The target, a putative endonuclease from Pseudomonadota: MTWLVYLLECADGSYYAGITNRLEHRLEAHNSGEGARYTRSRRPVTVIATQTHSDRSEASKAEARLKRLPRSQKRAFFET

The starting antibody Fv: VH: QVQLQESGPGLVKPSETLSLTCTVSGFSITSYNLHWVRQAPGKGLEWLGVINPLGLIGYNTPFTSRLTISVDTSKNQFSLKLSSVTAADTAVYYCARDDFFTFDHWGQGTLVTVSS VL: EIVLTQSPDFQSVTPKEKVTITCRASQSVYKNLHWYQQKPDQSPKLLIKHASTLESGIPSRFSGSGSGTDFTLTINSLEAEDAATYYCQQSLKSPYTFGQGTKLEIK

Computed backbone of the complex, before any changes:
């Protein structure tokens, strides 16, 4: 079972990062208001990039690196 | 006005290294992701790789052992080297700027022919 | 990797006709699908970004639609200058991939 790091664009133009092994269900949760406090007030959200990892631990490490990046550099994380 | 221009030898012998440079103007090379894309004669577009403003590099899987992308910020240039070329590497090579996941500006392209 | 399959490969069209080109992704790319035009001996030119947003300077006769796996590029009243090859490209996941292209010819 693969894990993803994903990047959302929120309605206000801000980004939200997360991890999941079931992206479609996670996206539905975000847009229904059950995903996260941050995205609840900034719906609708859309997926703009994903990165595949072998397990949850590797995805969590990647997510932590991504969250420390400034907004302008978050896209670059997914292209490498 | 944003411009990208590829330059380098148009003829490369088999087994040698293909080397190209993209010179950009109208923007700073350190502000955008920059890509190499190629197109074999009569064929479609193939993404080769990217360099980002942090200096991180990504390569398309078939090229990871042969492709090197590098940047010279003082000259506003980035470069491609493809080692051990064969006739299958004959193509038009484009450099392109990435703006929000799209290739919004492209160079004019340069044909590189691999032939004895 | 995400494979993009365009249809048709070729189409001979008459000016003023409505033209439809499709792109199917092997897995959902959400709205991360972009369209390019390439005229003979020219570099590609961005037409449509993020499935349906028209790039600045592109004529309004071009439009895009779709999400997930099925996408359409439409030219509502074909002009002679629209004879070109059209490519879709996905940006959801590296490696970035293009469709095989759709060539439009006049007549």
């Amino acid at each position: 079972m693969t894990w993803l790091v994903y990047l959302l664009e929120c309605a206000d133009g801000s980004y939200y990062a997360g991890i999941t092994n079931r992206l479609e269900h996670r996206l539905e949760a975000h847009n229904s208001g059950e995903g996260a406090r941050y995205t609840r007030s900034r719906r609708p959200v859309t997926v703009i990039a994903t990165q595949t990892h072998s397990d949850r631990s590797e995805a969590s490490k990647a997510e932590a690196r991504l969250k420390r990046l400034p907004r302008s550099q978050k896209r670059a994380f997914f292209e490498t | 006005q944003v411009q990208l221009q590829e330059s380098g030898p148009g003829l490369v012998k088999p087994s040698e290294t293909l080397s190209l440079t993209c010179t950009v103007s109208g923007f700073s090379i350190t502000s955008y992701n920059l890509h190499w894309v190629r197109q074999a004669p009569g064929k479609g577009l193939e993404w080769l790789g990217v360099i980002n403003p942090l200096g991180l590099i990504g390569y398309n899987t078939p090229f990871t052992s042969r492709l090197t992308i590098s940047v010279d910020t003082s000259k506003n240039q980035f470069s491609l080297k493809l080692s051990s070329v064969t006739a299958a590497d004959t193509a038009v090579y484009y450099c392109a700027r990435d703006d929000f996941f799209t290739f919004d500006h492209w160079g004019q392209g340069t044909l590189v022919t691999v032939s004895s | 990797e995400i494979v993009l399959t365009q249809s048709p490969d070729f189409q001979s069209v008459t000016p003023k006709e409505k033209v439809t080109i499709t792109c199917r992704a092997s897995q959902s790319v959400y709205k991360n699908l972009h369209w390019y035009q390439q005229k003979p001996d020219q570099s590609p030119k961005l037409l449509i970004k993020h499935a349906s947003t028209l790039e600045s300077g592109i004529p309004s006769r071009f439009s895009g639609s779709g999400s997930g796996t099925d996408f359409t590029l439409t030219i509502n009243s074909l002009e002679a200058e629209d004879a070109a090859t059209y490519y879709c490209q996905q940006s959801l996941k590296s490696p970035y991939t293009f469709g095989q292209g759709t060539k439009l010819e006049i007549k």

Numbering is sequential along each chain; antibody residues carry VH or VL, and unprefixed residues are the target's. All structures and binding outcomes here were computed, and none was measured experimentally.

The site had two neighbouring parts. VL lay against the strand from V47 to T50 and the helix bearing L23, E24 and L27. VH covered the helix containing Q73, R75 and A76 and reached across to the strand. Just beyond that helix, E79 was surrounded by side chains from both VH and VL.

## Round 1: VL L92Y

VL L92, in CDR-L3, rested on A49 and T50 and made a backbone-to-backbone hydrogen bond with T50. The prediction was that tyrosine greatly weakened binding relative to the start. The variant could not be placed reliably, so crowding of the strand by the larger ring was only a possible explanation.

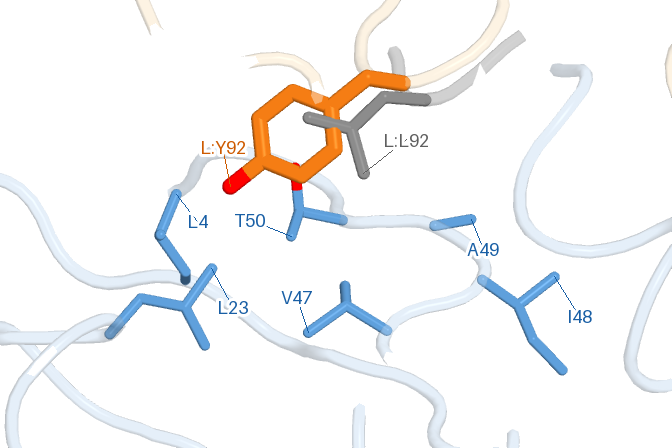
VL L92Y near A49 and T50, with the old side chain gray, the new one orange and target residues blue. Throughout, dashed lines are the polar contacts of just the one model drawn; the text goes by what most predictions agree on, which may be fewer bonds.

## Round 2: VH F101L

VH F101, in CDR-H3, bridged the site by touching I48, A49, R75 and E79. With leucine there, the modelled complex was far weaker. No dependable binding geometry emerged; perhaps leucine was too small to fill the space between strand and helix.

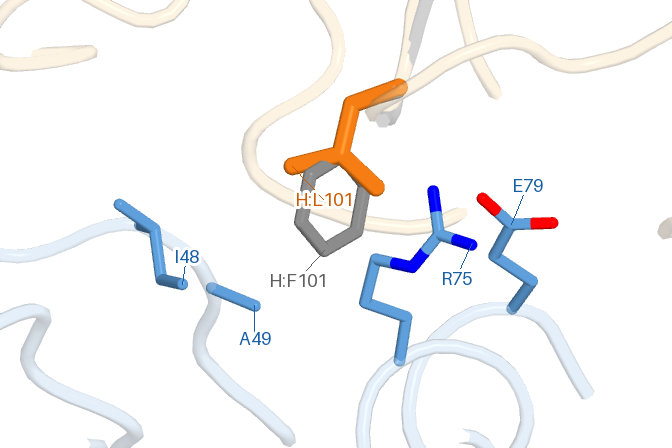
VH F101L, laid onto the earlier design's pose, beside I48, A49, R75 and E79.

## Round 3: VL S28Y and Y30R

In CDR-L1, VL S28 grazed E24, while VL Y30 lay against L23, E24, L27 and V47 and hydrogen-bonded to E24. The pair of mutations was predicted to make a much poorer binder. Its placement was uncertain. Arginine may have suited this largely hydrophobic patch badly, but neither mutation was tested alone.

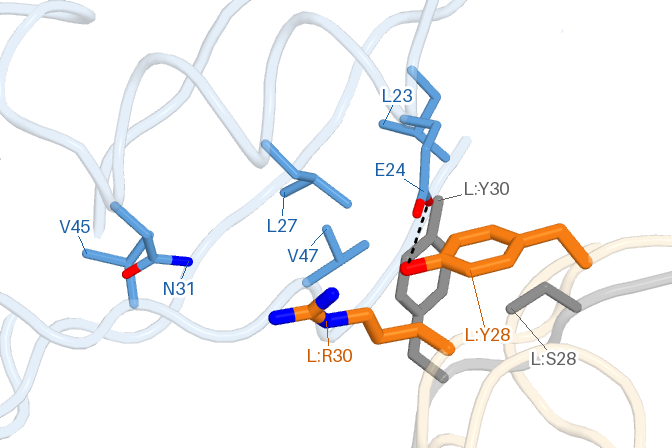
VL S28Y and Y30R with L23, E24, L27 and V47.

## Round 4: VH F100R

VH F100, in CDR-H3, contacted Y15, I48 and R75. Given arginine, the variant was expected to surpass the start in binding, and it became the current lead. VH R100 kept only the contact with R75, despite their like charges, and VH L56 left T80. These contacts did not explain the gain.

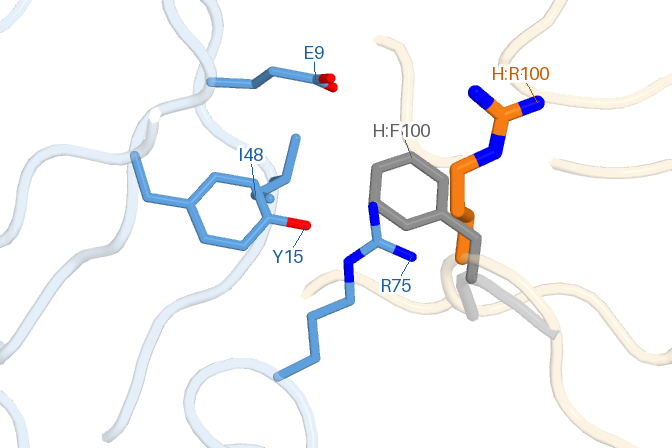
VH F100R among E9, Y15, I48 and R75.

## Round 5: VL K93Q

VL K93, in CDR-L3, only brushed T50 and T52. The model suggested that glutamine raised affinity, and the mutation was carried forward. Its amide hydrogen-bonded to both threonines, probably a better match for this uncharged polar surface than lysine. Elsewhere, VH D98 gained a salt bridge with R75, and VL Y96 recovered a hydrogen bond to E79.

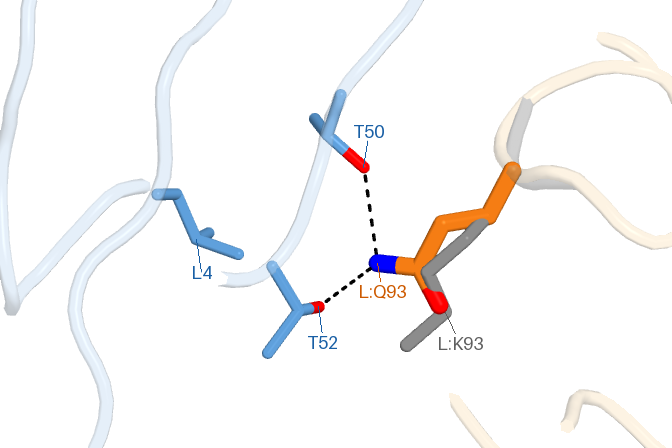
VL K93Q beside L4, T50 and T52.

## Round 6: VH P53L and VL Y96H

VH P53, in CDR-H2, had no stable target contact; VL Y96, in CDR-L3, touched and hydrogen-bonded to E79. Together the mutations were a predicted improvement, and both entered the current lead.

VH L53 settled against Q73 and A76, while VL H96 scarcely reached E79. Hydrogen bonds formed from VH H35 to E79 and from VH N52 to the A76 backbone, and VH L54 met A76, though the VH D98 salt bridge disappeared. A closer fit of CDR-H2 to the helix may have helped, but neither mutation could be credited separately.

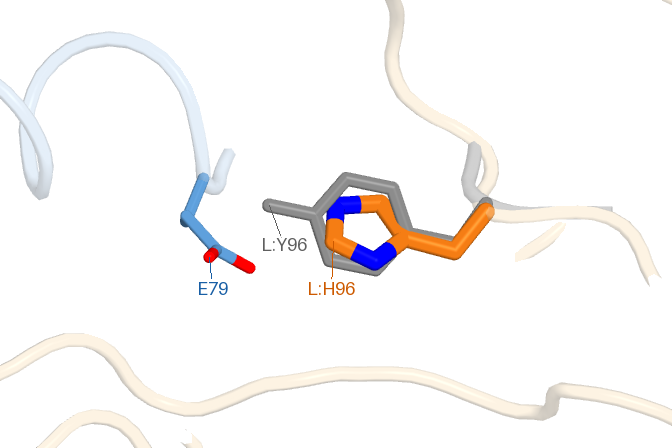
VL Y96H next to E79.

## Round 7: VH R100G and VL S28A

In the current lead, VH R100 leaned on R75, lay near the similarly charged R71 and formed a salt bridge with E9; VL S28 skimmed E24. The mutations left predicted binding about unchanged and were not kept. VH G100 hydrogen-bonded to R75 through its backbone, and VL A28 still skimmed E24. The arginine seemed dispensable, perhaps because nearby repulsion offset its salt bridge.

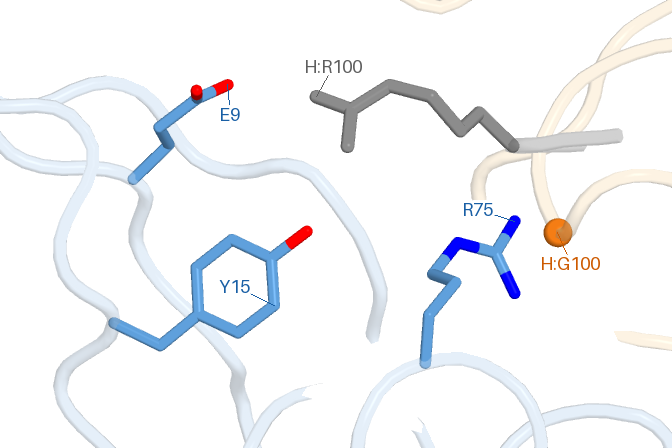
VH R100G with E9, Y15 and R75.

## Round 8: VH N33S

VH N33, in CDR-H1, sat against E79. With serine, the modelled complex held about as well as before, and the current lead stood. VH S33 hydrogen-bonded to E79 while VH H35 lost its bond to that residue, plausibly an even exchange.

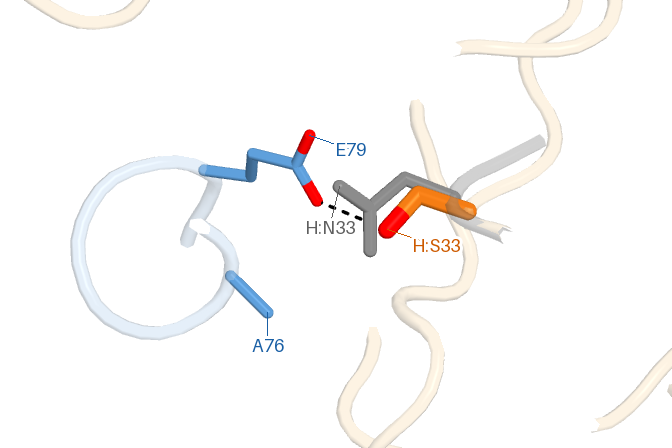
VH N33S beside A76 and E79.

## Round 9: VH G58W and VL Y30F

VH G58, in CDR-H2, hardly reached T80, and VL Y30 covered the patch around L23 while hydrogen-bonding to E24. Against the current lead, the double mutant was predicted to be a poorer binder. VH W58 contacted T80, and VL F30 preserved the packing but lacked the hydrogen bond. VH N33 and VH H35 also lost their contacts with E79. The missing hydroxyl, the added bulk or both could have been responsible.

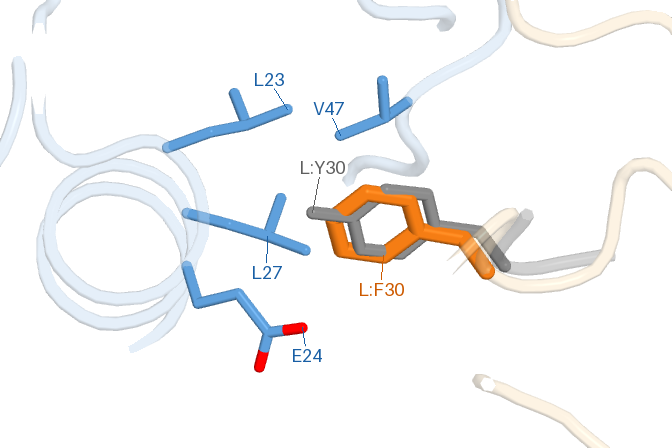
VL Y30F against L23, E24, L27 and V47.

## Round 10: VH N52T

VH N52, in CDR-H2, touched A76 and hydrogen-bonded to the backbones of A76 and E79. The threonine variant was expected to roughly equal the current lead in binding and was not adopted. VH T52 packed against both residues without those bonds, suggesting that a snug fit could substitute for them.

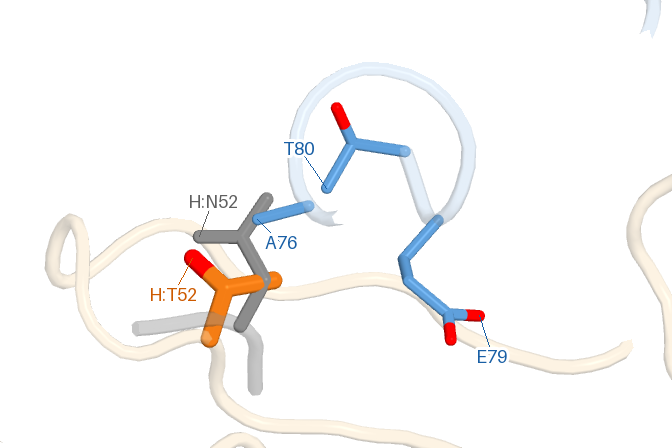
VH N52T near A76, E79 and T80.

## Round 11: VH L53W

VH L53 rested on Q73 and A76. With tryptophan, computed affinity was lower than before. The ring found no lasting contact, VH N52 lost its bond to the A76 backbone, and VH N33 and VH H35 lost contacts with E79. Tryptophan was probably too bulky to lie against the helix.

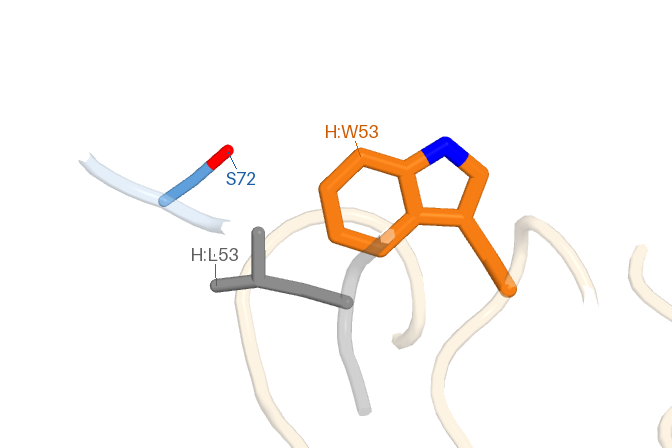
VH L53W near S72, with the old binder laid onto the new pose.

## Round 12: VH R100Q

VH R100 paired with E9 and lay against R75. Glutamine was a probable wash for predicted binding, so arginine stayed. VH Q100 retained the R75 contact without the salt bridge. Alongside the glycine variant, this suggested that round 4 owed more to removing phenylalanine than to adding a charge.

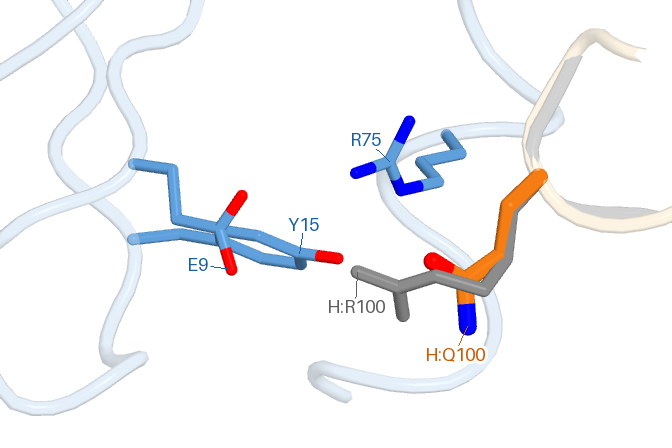
VH R100Q with E9, Y15 and R75.

## Round 13: VH L53A

This mutation shortened the VH leucine that touched Q73 and A76. The prediction was that binding stayed about the same, and leucine was retained. VH A53 made no persistent contact and VH N52 let go of A76, but VH L56 reached A76 and VL S94 reached E79, possibly compensating. The gain in round 6 therefore seemed not to require leucine's packing, leaving the loss of proline and VL Y96H as candidates.

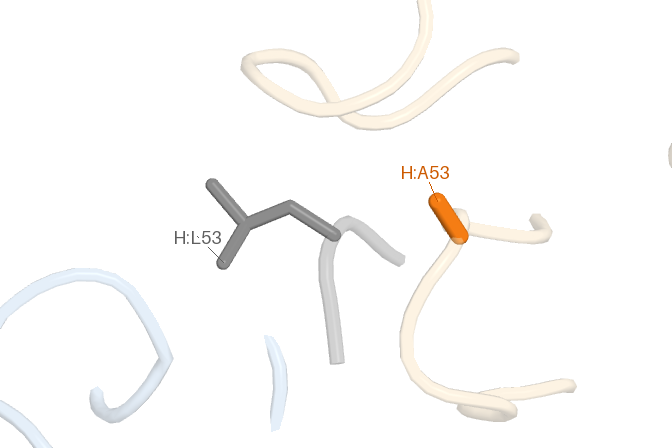
VH L53A, with the old binder laid onto the new pose and no target residue close enough to draw.

## Round 14: VH F101V and VL N32G

VH F101 touched A49, R75 and E79, while VL N32, in CDR-L1, contacted I48 and hydrogen-bonded to the V47 backbone. Owing to the two mutations, the modelled complex weakened sharply. VH V101 reached only R75, and VL G32 had no stable contact. Shrinking both side chains probably loosened the hold on the strand, though their shares could not be separated.

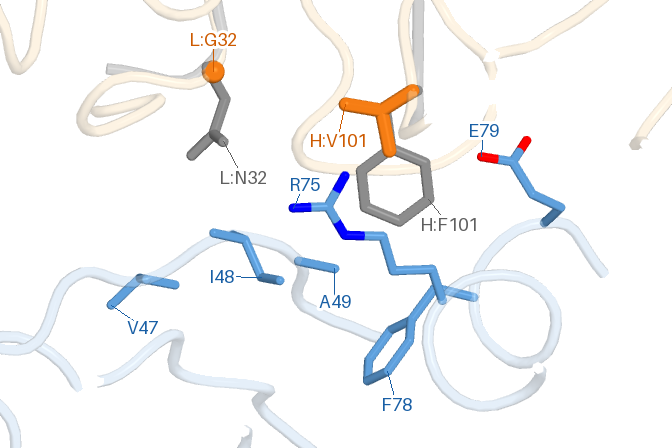
VH F101V and VL N32G with V47, I48, A49, R75 and E79.

## Round 15: VL Q93N

In the current lead, VL Q93 touched and hydrogen-bonded to T50. Asparagine was predicted to give an essentially unchanged binder and was not taken up. The shorter amide kept the hydrogen bond without the packing, suggesting that the bond mattered more than side-chain length.

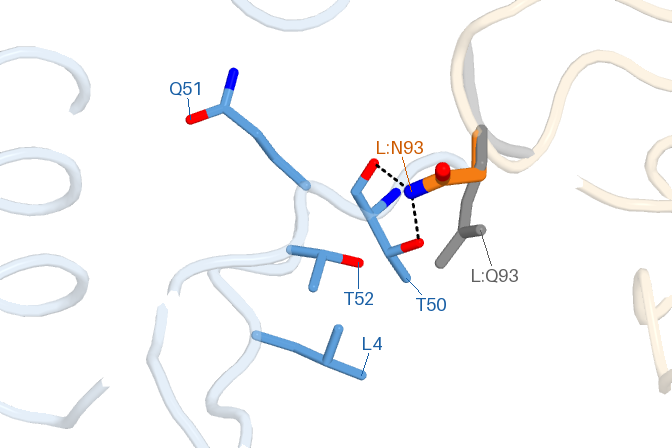
VL Q93N beside L4, T50, Q51 and T52.

## Round 16: VL N32I

VL N32 lay against I48 and hydrogen-bonded to the V47 backbone. Given isoleucine, the variant was expected to fall far short of the current lead in binding. VL I32 still touched I48, but its nonpolar side chain could not make the hydrogen bond, the likeliest cause of the drop. VH N33 and VH H35 lost contacts with E79 too, although that had been tolerated in round 10.

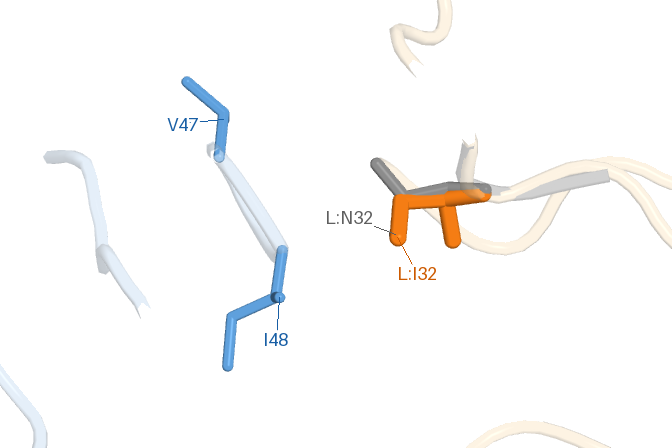
VL N32I against V47 and I48.

## The resulting design and what the target wanted

The best design came from round 6 and carried VH P53L, VH F100R, VL K93Q and VL Y96H. It was predicted to bind far better than the start, with a confidently modelled interface.

Its sequence: VH: QVQLQESGPGLVKPSETLSLTCTVSGFSITSYNLHWVRQAPGKGLEWLGVINLLGLIGYNTPFTSRLTISVDTSKNQFSLKLSSVTAADTAVYYCARDDRFTFDHWGQGTLVTVSS VL: EIVLTQSPDFQSVTPKEKVTITCRASQSVYKNLHWYQQKPDQSPKLLIKHASTLESGIPSRFSGSGSGTDFTLTINSLEAEDAATYYCQQSLQSPHTFGQGTKLEIK

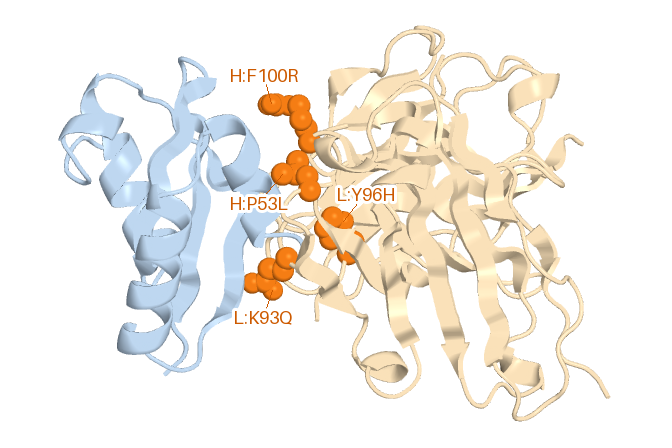
The whole final complex, with the target pale blue, the binder pale orange and side chains that differ from the start as orange spheres.

The predictions favored a firm hold on the strand from V47 to T50. The clearest requirements were an amide at VL 32 to hydrogen-bond with the V47 backbone, leucine rather than tyrosine at VL 92, and phenylalanine at VH 101 to span strand and helix. A neutral amide at VL 93, either glutamine or asparagine, suited T50. Tyrosine at VL 30 appeared to fit the hydrophobic patch and E24, though that evidence came only from paired mutations.

Around R75, A76 and E79, the predictions allowed more freedom. VH 100 accepted arginine, glutamine or, in a paired change, glycine. VH 53 accepted leucine or alanine, and VH 33 and VH 52 took small polar alternatives. Histidine at VL 96 belonged to a favorable pair but was never isolated. The predictions argued against phenylalanine at VH 100, tryptophan at VH 53, lysine at VL 93, smaller aliphatic residues at VH 101 and any loss of the hydrogen bond from VL 32.